# Shaping an antibody against ThiS

A loop aspartate sits at the heart of this site on ThiS, a sulfur carrier protein from Kineosporia. The starting antibody Fv surrounds it with hydrogen bonds from both chains. All structures and binding changes here are computed, not measured in the lab.

Target: MEIFVNGQALQVPDGSSVAQAVKLFAPTVEPGRGAAVALGDQVVASSRWSQTAVNAGDHLELLTAVAGG

Starting design: VH: EVQLQQSGPELEKPGASVKISCKASGYTFTDFAINWVKQSNGKSLEWIGNIYAVFGNTSYNQKFKGRATLTVDKSSSTAYMQLKSLTSEDSAVYYCARPGDGLSPLRYWGQGTTLTVSS VL: DIQMTQSPASLSASVGETVTITCRASKNVRYYLAWYQQKQGKSPQLLVYNAKKLEEGVPSRFSGSGSGTQFSLKINSLQPEDFGSYYCQHTHEKPYTFGGGTKLEIK

The predicted pose of the binder on its target:
């Protein structure tokens, strides 16, 4: 299925979690280490990345402190 | 209870800048983006952009890019929107808004801030 | 940018009538569509999200339908408090654009 991460299309297996999507998009990013993920303008707690499913057409935002604001 | 309290009305001259505040309470400020919406003539609604308090990440409607600046102060749970180089077309009501918990897009709204730009 | 074409721009109806407002997206927005009500002098209030889900506290006489590019908001048995303005908005991708609004007036 297709989802979007920071506006970029990403193919993920059906039934993928937020954790799996992040691993495919940014494999060096680790939960709880200066990165956050949002769905629908809501931050997904890092402890819930593996439990939170993504759906086809979902837009994820990978947020990092490097942007500074 | 989730509340968004905006700063009061603004009266400015063309060419000036203005900064509108939106103080959040009743939730964890870093868990949600704050969105900003312009309403012209009591009718047209336009999304200006949003900001995530967790790291200050912003997205802008291209129409407002370069003129609008979104910031947050995590210590006061306050979001800000600054507009530069004001014209009479910036006269509007400006809202801050936050999504609801179930991915409901703009569940909580501030009361609005009226900006009047006149010579 | 995804354009949201809302119709009609204005509508007159009597208490007790049923009305339907439509919203068309220029691109497939899936189910990422919301409806808002705005009474004069007040902030917008969320009515429906994900095209069909009624927000808590909203009367069941409101209903949303549609997906993809075609959406409707239906108000059964209009009440005096239902007069005001209505807006659709997509949140499929940024910018999150609104429809032009529908002013619902008492006949």
């Amino acid at each position: 299925m297709e989802i979007f991460v920071n506006g970029q299309a990403l193919q993920v297996p059906d039934g993928s979690s937020v954790a799996q999507a992040v691993k495919l998009f940014a494999p060096t990013v680790e939960p709880g280490r200066g990165a956050a993920v949002a769905l629908g303008d809501q931050v997904v707690a890092s402890s819930r990345w593996s439990q939170t499913a993504v759906n086809a057409g979902d837009h994820l935002e990978l947020l990092t402190a490097v942007a500074g604001g | 209870e989730v509340q968004l309290q905006q700063s009061g009305p603004e009266l400015e001259k063309p060419g000036a800048s203005v900064k509108i505040s939106c103080k959040a309470s009743g939730y964890t400020f870093t868990d949600f983006a704050i969105n900003w919406v312009k309403q012209s003539n009591g009718k047209s609604l336009e999304w200006i952009g949003n900001i995530y308090a967790v790291f200050g990440n912003t997205s802008y409607n291209q129409k407002f890019k370069g003129r609008a600046t979104l910031t947050v102060d995590k210590s006061s749970s306050t979001a800000y929107m600054q507009l530069k180089s004001l014209t009479s077309e910036d006269s509007a009501v400006y809202y801050c808004a936050r999504p609801g918990d179930g991915l409901s897009p703009l569940r909580y709204w501030g009361q609005g801030t009226t900006l009047t730009v006149s010579s | 940018d995804i354009q949201m074409t809302q119709s009609p721009a204005s509508l007159s109806a009597s208490v007790g009538e049923t009305v339907t407002i439509t919203c068309r997206a220029s691109k497939n927005v899936r189910y990422y569509l919301a409806w808002y009500q705005q009474k004069q002098g007040k902030s917008p209030q969320l009515l429906v999200y994900n095209a069909k889900k009624l927000e808590e506290g909203v009367p069941s006489r409101f209903s949303g339908s549609g997906s993809g590019t075609q959406f409707s908001l239906k108000i059964n048995s209009l009440q005096p408090e239902d007069f005001g303005s209505y807006y659709c908005q997509h949140t499929h991708e940024k910018p999150y654009t609104f429809g032009g609004g529908t002013k619902l007036e008492i006949k």

Numbering is sequential along each chain. Antibody residues are marked VH or VL, and unmarked residues are the target's. Each trial is compared with the parent, the best design so far, and its mutations are dropped unless it becomes the new parent.

## Trial 1

Would I regret ordering VH tyrosine 52 to leucine with VH arginine 107 to alanine?

Prediction: Probably; modelled binding gets far worse. VH Tyr52 lies against Ala38, Asp41, Val43, Glu61 and Leu63 and hydrogen-bonds to Glu61, whereas VH Arg107 has no lasting contact. The lost ring is the likelier cause, but the variant cannot be placed reliably.

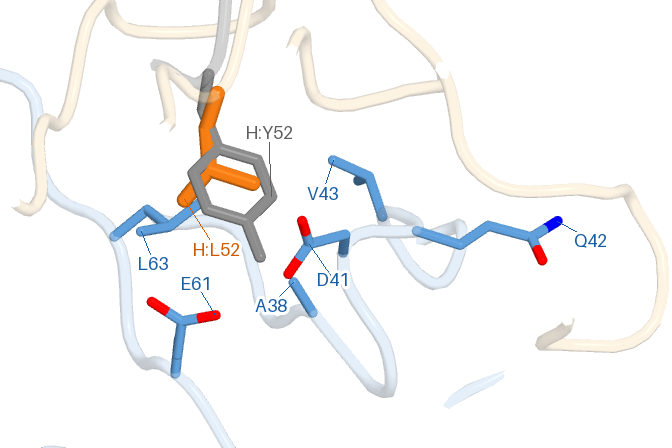
VH tyrosine 52 (gray) to leucine (orange), overlaid on the parent's pose, with target residues including Asp41 and Glu61 in blue. The close-ups each come from a single predicted structure, whose polar contacts are dashed; a bond that most other predictions lack is treated as absent in the text.

## Trial 2

Briefly: what do VH tyrosine 52 to leucine and VH alanine 53 to proline do to binding?

Prediction: They impair it. Leucine reaches only Val43 and Leu63, and Asp41 loses its contacts with VH Asn35 and VH Pro99. Neither residue at VH 53 engages the target, though proline could alter the loop.

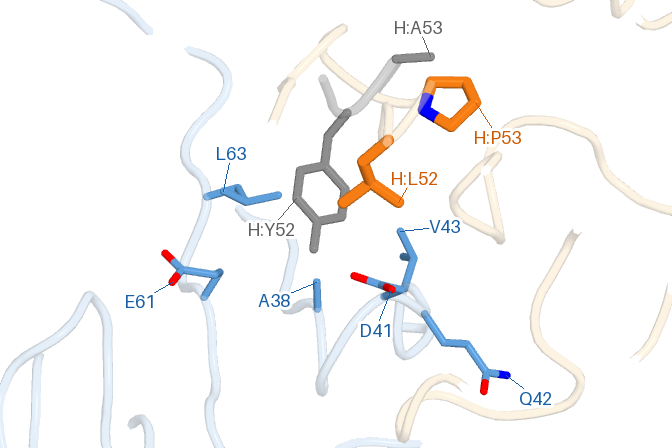
VH tyrosine 52 to leucine and alanine 53 to proline, with Val43 and Leu63.

## Trial 3

After VH aspartate 31 to tyrosine and VH tyrosine 52 to lysine, does binding go down?

Prediction: Yes, sharply. The parent's VH Asp31 bonds to Val43 backbone to backbone, but the variant has no dependable pose to compare. Lysine is plausibly a poor substitute for a ring lying on largely nonpolar side chains.

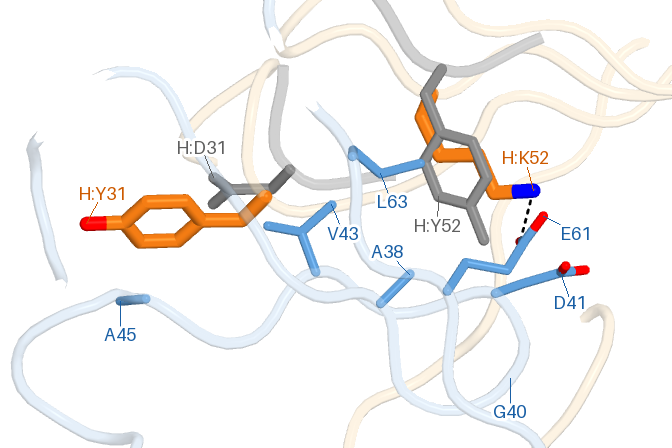
VH aspartate 31 to tyrosine and tyrosine 52 to lysine, with Asp41, Val43 and Glu61.

## Trial 4

Would I regret VH phenylalanine 55 to asparagine with VL glutamate 93 to glutamine?

Prediction: Probably; computed binding weakens. VH Phe55 covers Gly34 through Ala36 and Leu63 through Ala65, while asparagine offers only a hydrogen bond to Thr64's backbone. VL 93 grazes His59 either way, so lost nonpolar packing seems the better explanation.

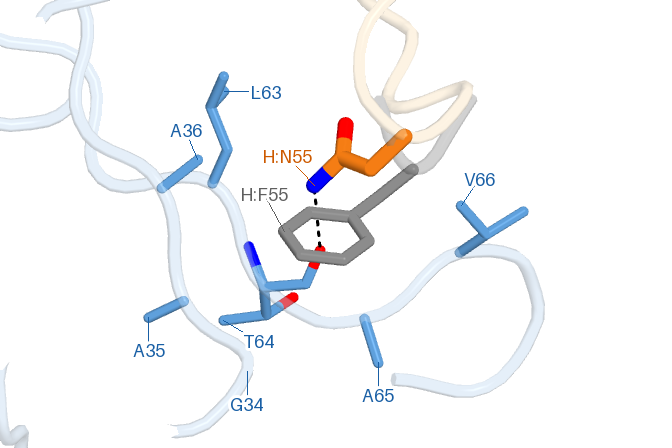
VH phenylalanine 55 to asparagine, with Gly34, Leu63 and Thr64.

## Trial 5

In short, how do VH glycine 102 to asparagine and VH serine 104 to arginine affect binding?

Prediction: They improve it, giving a new parent. Neither original residue holds the target. VH Asn102 now brushes Gln42, and VH Arg104 finds no steady partner. The benefit may be indirect, since VH Asp101 gains a hydrogen bond to Gln42 and VL Tyr96 settles against Asp41.

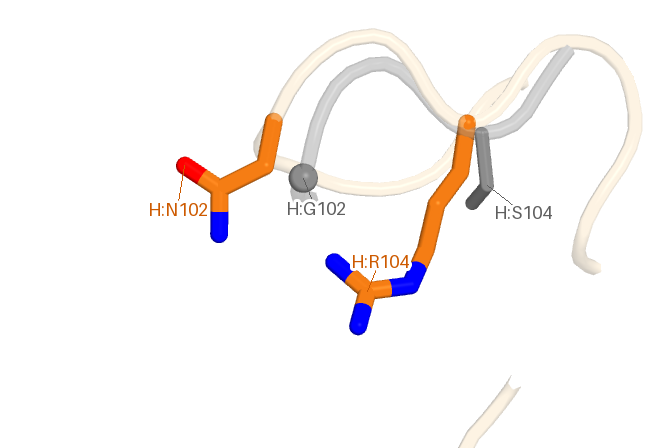
VH glycine 102 to asparagine and serine 104 to arginine, with no target residue near enough to draw.

## Trial 6

Does binding fall after VH phenylalanine 32 to tyrosine and VH leucine 103 to arginine?

Prediction: No, it rises, and both mutations join the parent. Either ring at VH 32 rests on Gln42. VH Arg103 keeps leucine's contact with Leu39 while adding a salt bridge to Asp58 and a hydrogen bond to Ala53's backbone. Its nonpolar stem and charged tip probably suit this mixed patch, though it is not tested alone.

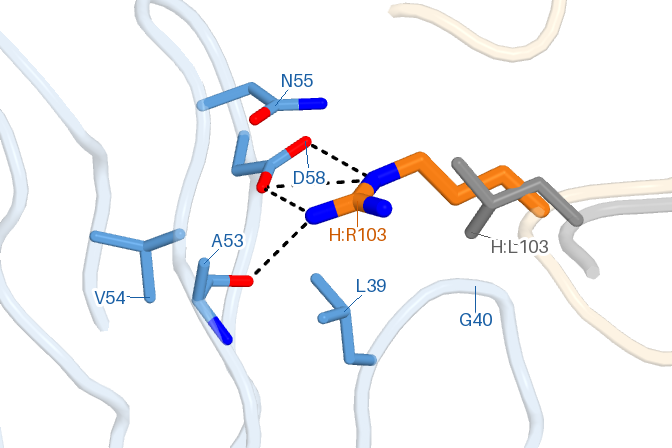
VH leucine 103 to arginine, with Leu39, Ala53 and Asp58.

## Trial 7

Is VL glutamate 93 to glycine something I'd regret ordering?

Prediction: No, modelled binding improves, and the glycine is carried forward. Glutamate only skims His59, whereas glycine's backbone hydrogen-bonds to it. Neighbouring VL His92 now bonds to His59 through its side chain instead of its backbone. Glycine's flexibility may let the loop fit better.

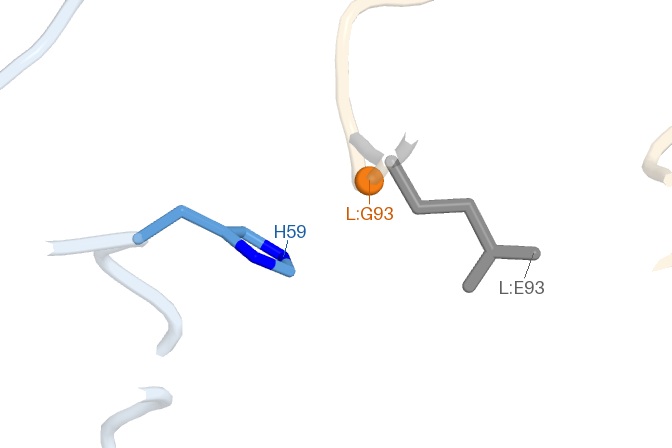
VL glutamate 93 to glycine, with His59.

## Trial 8

Briefly: VH alanine 33 to tyrosine, VL arginine 30 to histidine, and binding?

Prediction: The pair impairs it. The new tyrosine reaches Ala38 and Leu63, but VH Tyr52 loses its packing against Ala38 and Asp41, suggesting the rings compete for space. VL His30 still meets Gly57 but lacks arginine's salt bridge to Glu2, another possible cost.

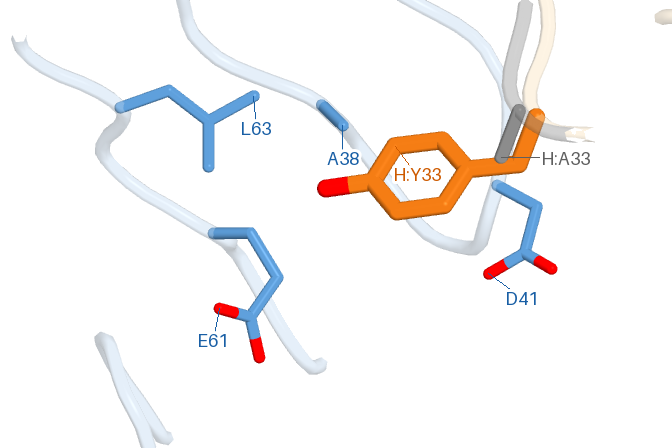
VH alanine 33 to tyrosine, with Ala38, Asp41 and Leu63.

## Trial 9

After VH tyrosine 32 to leucine and VH phenylalanine 55 to tryptophan, does binding drop?

Prediction: Yes, steeply. Leucine still touches Gln42, tryptophan keeps phenylalanine's partners except Ala35, and VL Tyr32 loses a bond to Ala56's backbone. These modest changes do not explain so large a fall.

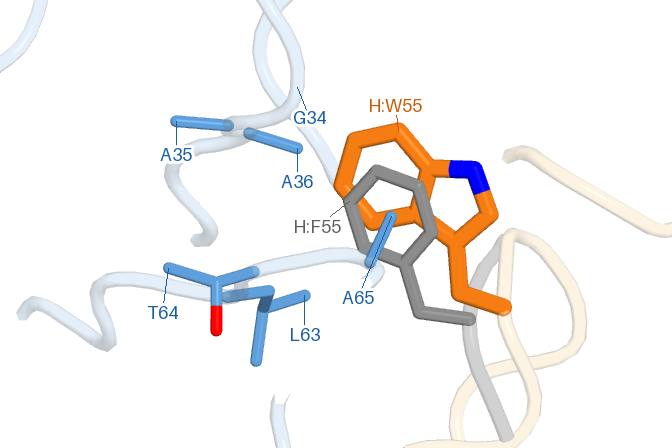
VH phenylalanine 55 to tryptophan, with Gly34, Ala35 and Leu63.

## Trial 10

Would I regret VH asparagine 57 to histidine with VL lysine 94 to arginine?

Prediction: Not really; expected binding is about the same, so the parent stays. Histidine keeps Leu63 and trades a hydrogen bond to Thr64's backbone for packing there. Arginine preserves the salt bridge to Glu61.

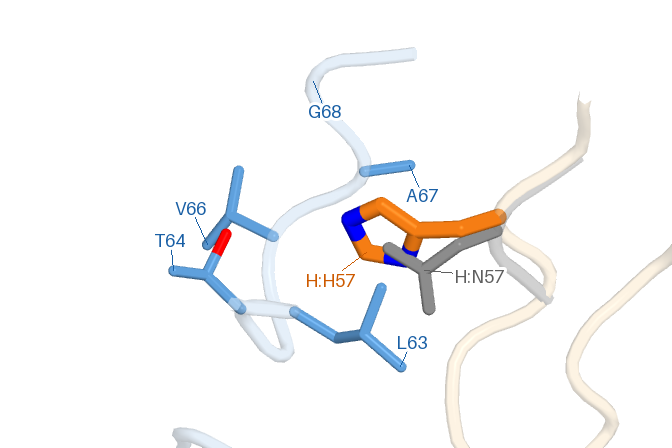
VH asparagine 57 to histidine, with Leu63 and Thr64.

## Trial 11

In brief, what does VH alanine 33 to arginine do to binding?

Prediction: It impairs it severely. Arginine forms salt bridges with Asp41 and Glu61, but alanine's backbone bond to Asp41 disappears. As with tyrosine here, the side chain may be too large, however well its charge matches.

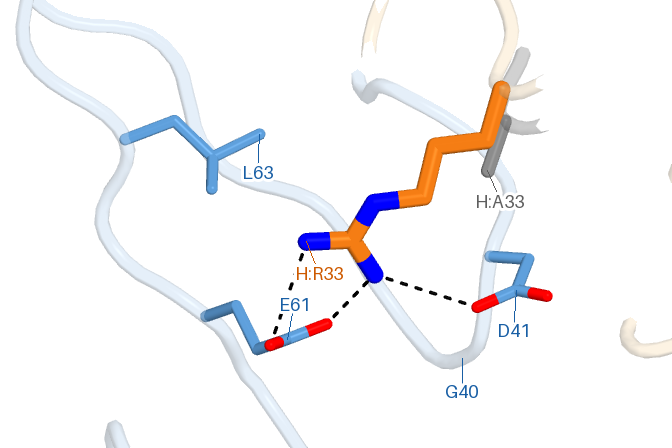
VH alanine 33 to arginine, with Asp41 and Glu61.

## Trial 12

Does binding go down with VH tyrosine 52 to leucine and VL tyrosine 31 to lysine?

Prediction: Yes, it does. Leucine again holds only Val43 and Leu63, and VH Asn35 again releases Asp41, suggesting the ring supports its neighbours. VL Lys31 also gives up tyrosine's faint contact with Asn55 and Ala56.

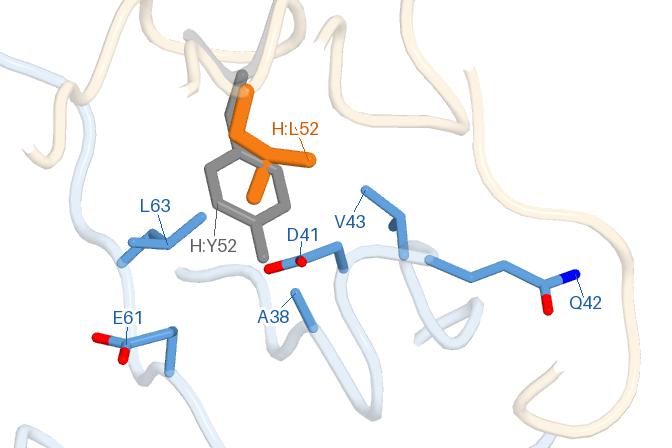
VH tyrosine 52 to leucine, with Asp41, Val43 and Leu63.

## Trial 13

Would I regret ordering VH asparagine 57 to histidine alone?

Prediction: Not really; computed binding hardly moves, and the parent stands. Histidine lies against Leu63 and Thr64, perhaps offsetting the lost bond to Thr64's backbone.

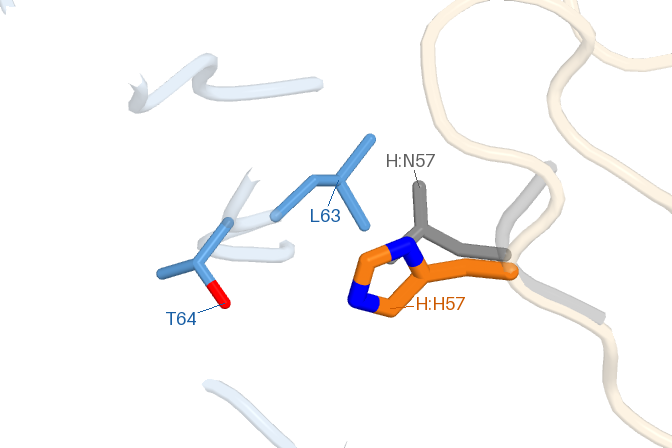
VH asparagine 57 to histidine, with Leu63 and Thr64.

## Trial 14

Briefly: how does binding fare with VH alanine 33 to arginine and VH serine 59 to lysine?

Prediction: Far worse. Serine scarcely reaches Glu61, whereas both new side chains form salt bridges to it. The backbone bond from VH 33 to Asp41 survives this time, so its loss cannot explain both arginine results. Crowding seems likelier, as VH Tyr52 loses contact with Ala38 and Asp41.

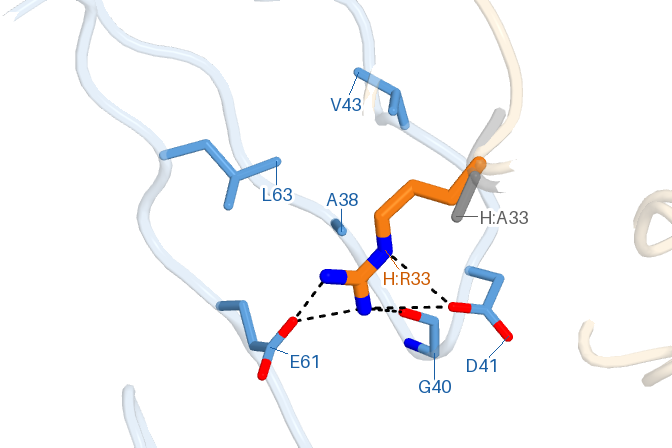
VH alanine 33 to arginine, with Ala38, Asp41 and Glu61.

## Trial 15

After VH asparagine 50 to serine and VH phenylalanine 55 to leucine, does binding decline?

Prediction: No, it stays about level, and the parent is retained. Serine drops asparagine's bond to Asp41, while VL Lys94 gains a possibly compensating salt bridge there. Leucine covers only Leu63 and Thr64, which may be the essential part of phenylalanine's patch.

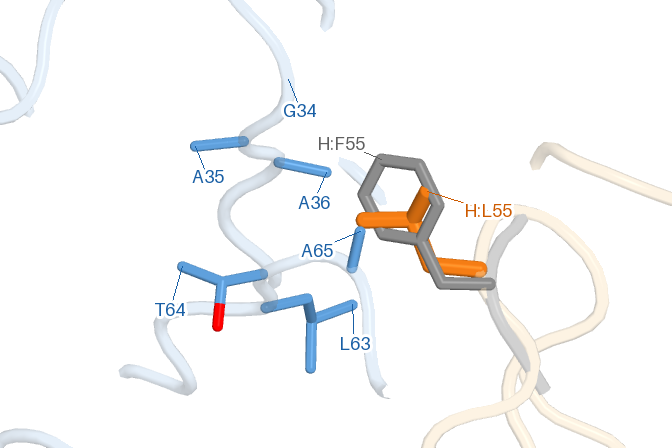
VH phenylalanine 55 to leucine, with Leu63 and Thr64.

## Trial 16

Is VL lysine 94 to arginine, alone, an order I'd regret?

Prediction: Not really; modelled binding is essentially unchanged, and the parent keeps lysine. Arginine bridges to Asp41 as well as Glu61, but VH Tyr52 loses its Val43 contact and Glu61 bond, apparently an even trade.

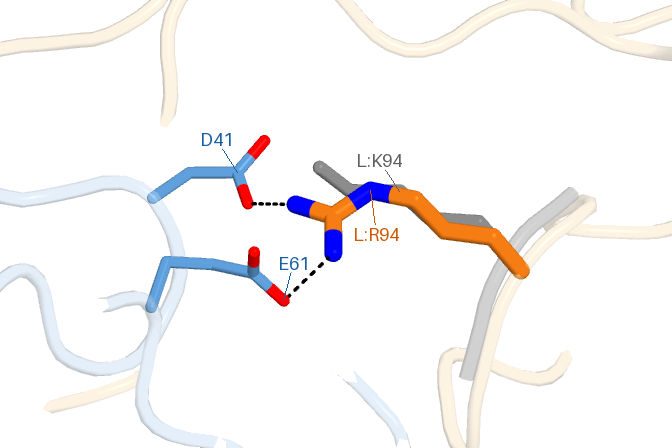
VL lysine 94 to arginine, with Asp41 and Glu61.

## Trial 17

In short, what do VH asparagine 57 to methionine and VL glycine 93 to tyrosine do to binding?

Prediction: They impair it greatly. Methionine keeps Leu63 but loses Thr64, which asparagine and histidine both engage. Tyrosine leans on Phe4 and His59 but forfeits glycine's backbone bond to His59. Either mutation could be responsible.

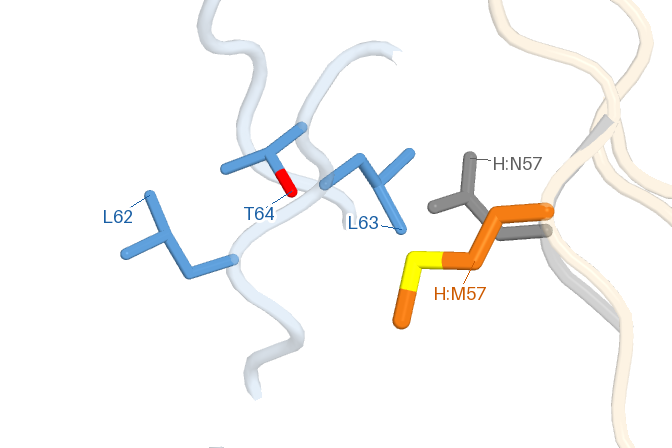
VH asparagine 57 to methionine, with Leu63 and Thr64.

## What this target wants

The best design comes from trial 7 and is predicted to bind far better than the start. It carries VH Tyr32, VH Asn102, VH Arg103, VH Arg104 and VL Gly93.

Final design: VH: EVQLQQSGPELEKPGASVKISCKASGYTFTDYAINWVKQSNGKSLEWIGNIYAVFGNTSYNQKFKGRATLTVDKSSSTAYMQLKSLTSEDSAVYYCARPGDNRRPLRYWGQGTTLTVSS VL: DIQMTQSPASLSASVGETVTITCRASKNVRYYLAWYQQKQGKSPQLLVYNAKKLEEGVPSRFSGSGSGTQFSLKINSLQPEDFGSYYCQHTHGKPYTFGGGTKLEIK

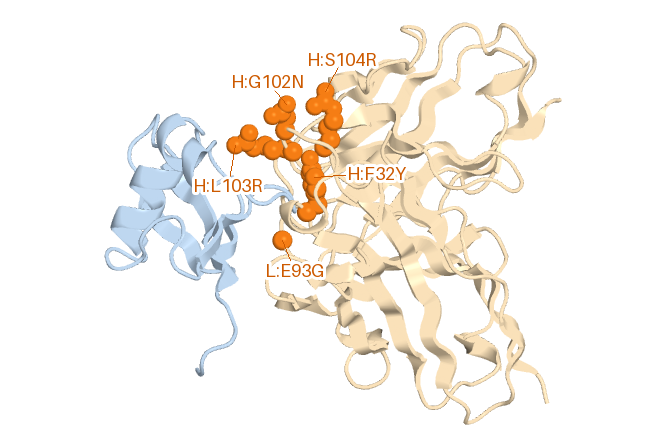
The final complex, with the target pale blue, the antibody pale orange and side chains that differ from the start as orange spheres.

The predictions favor surrounding Asp41 with hydrogen bonds, from VH Asn35, VH Asn50, VL Tyr96 and the backbone of a small VH Ala33, while aromatic VH Tyr52 spans the neighbouring surface. At the edges, they favor arginine at VH 103 for Leu39 and Asp58, polar contacts from the same loop to Gln42, and glycine at VL 93 beside His59. Of the retained mutations, only that glycine is tested alone.

They accept phenylalanine or, in the one pairing tried, leucine at VH 55, asparagine or histidine at VH 57, and lysine or arginine at VL 94 facing Glu61. They disfavor leucine or lysine at VH 52 and bulky residues at VH 33, even when these add salt bridges.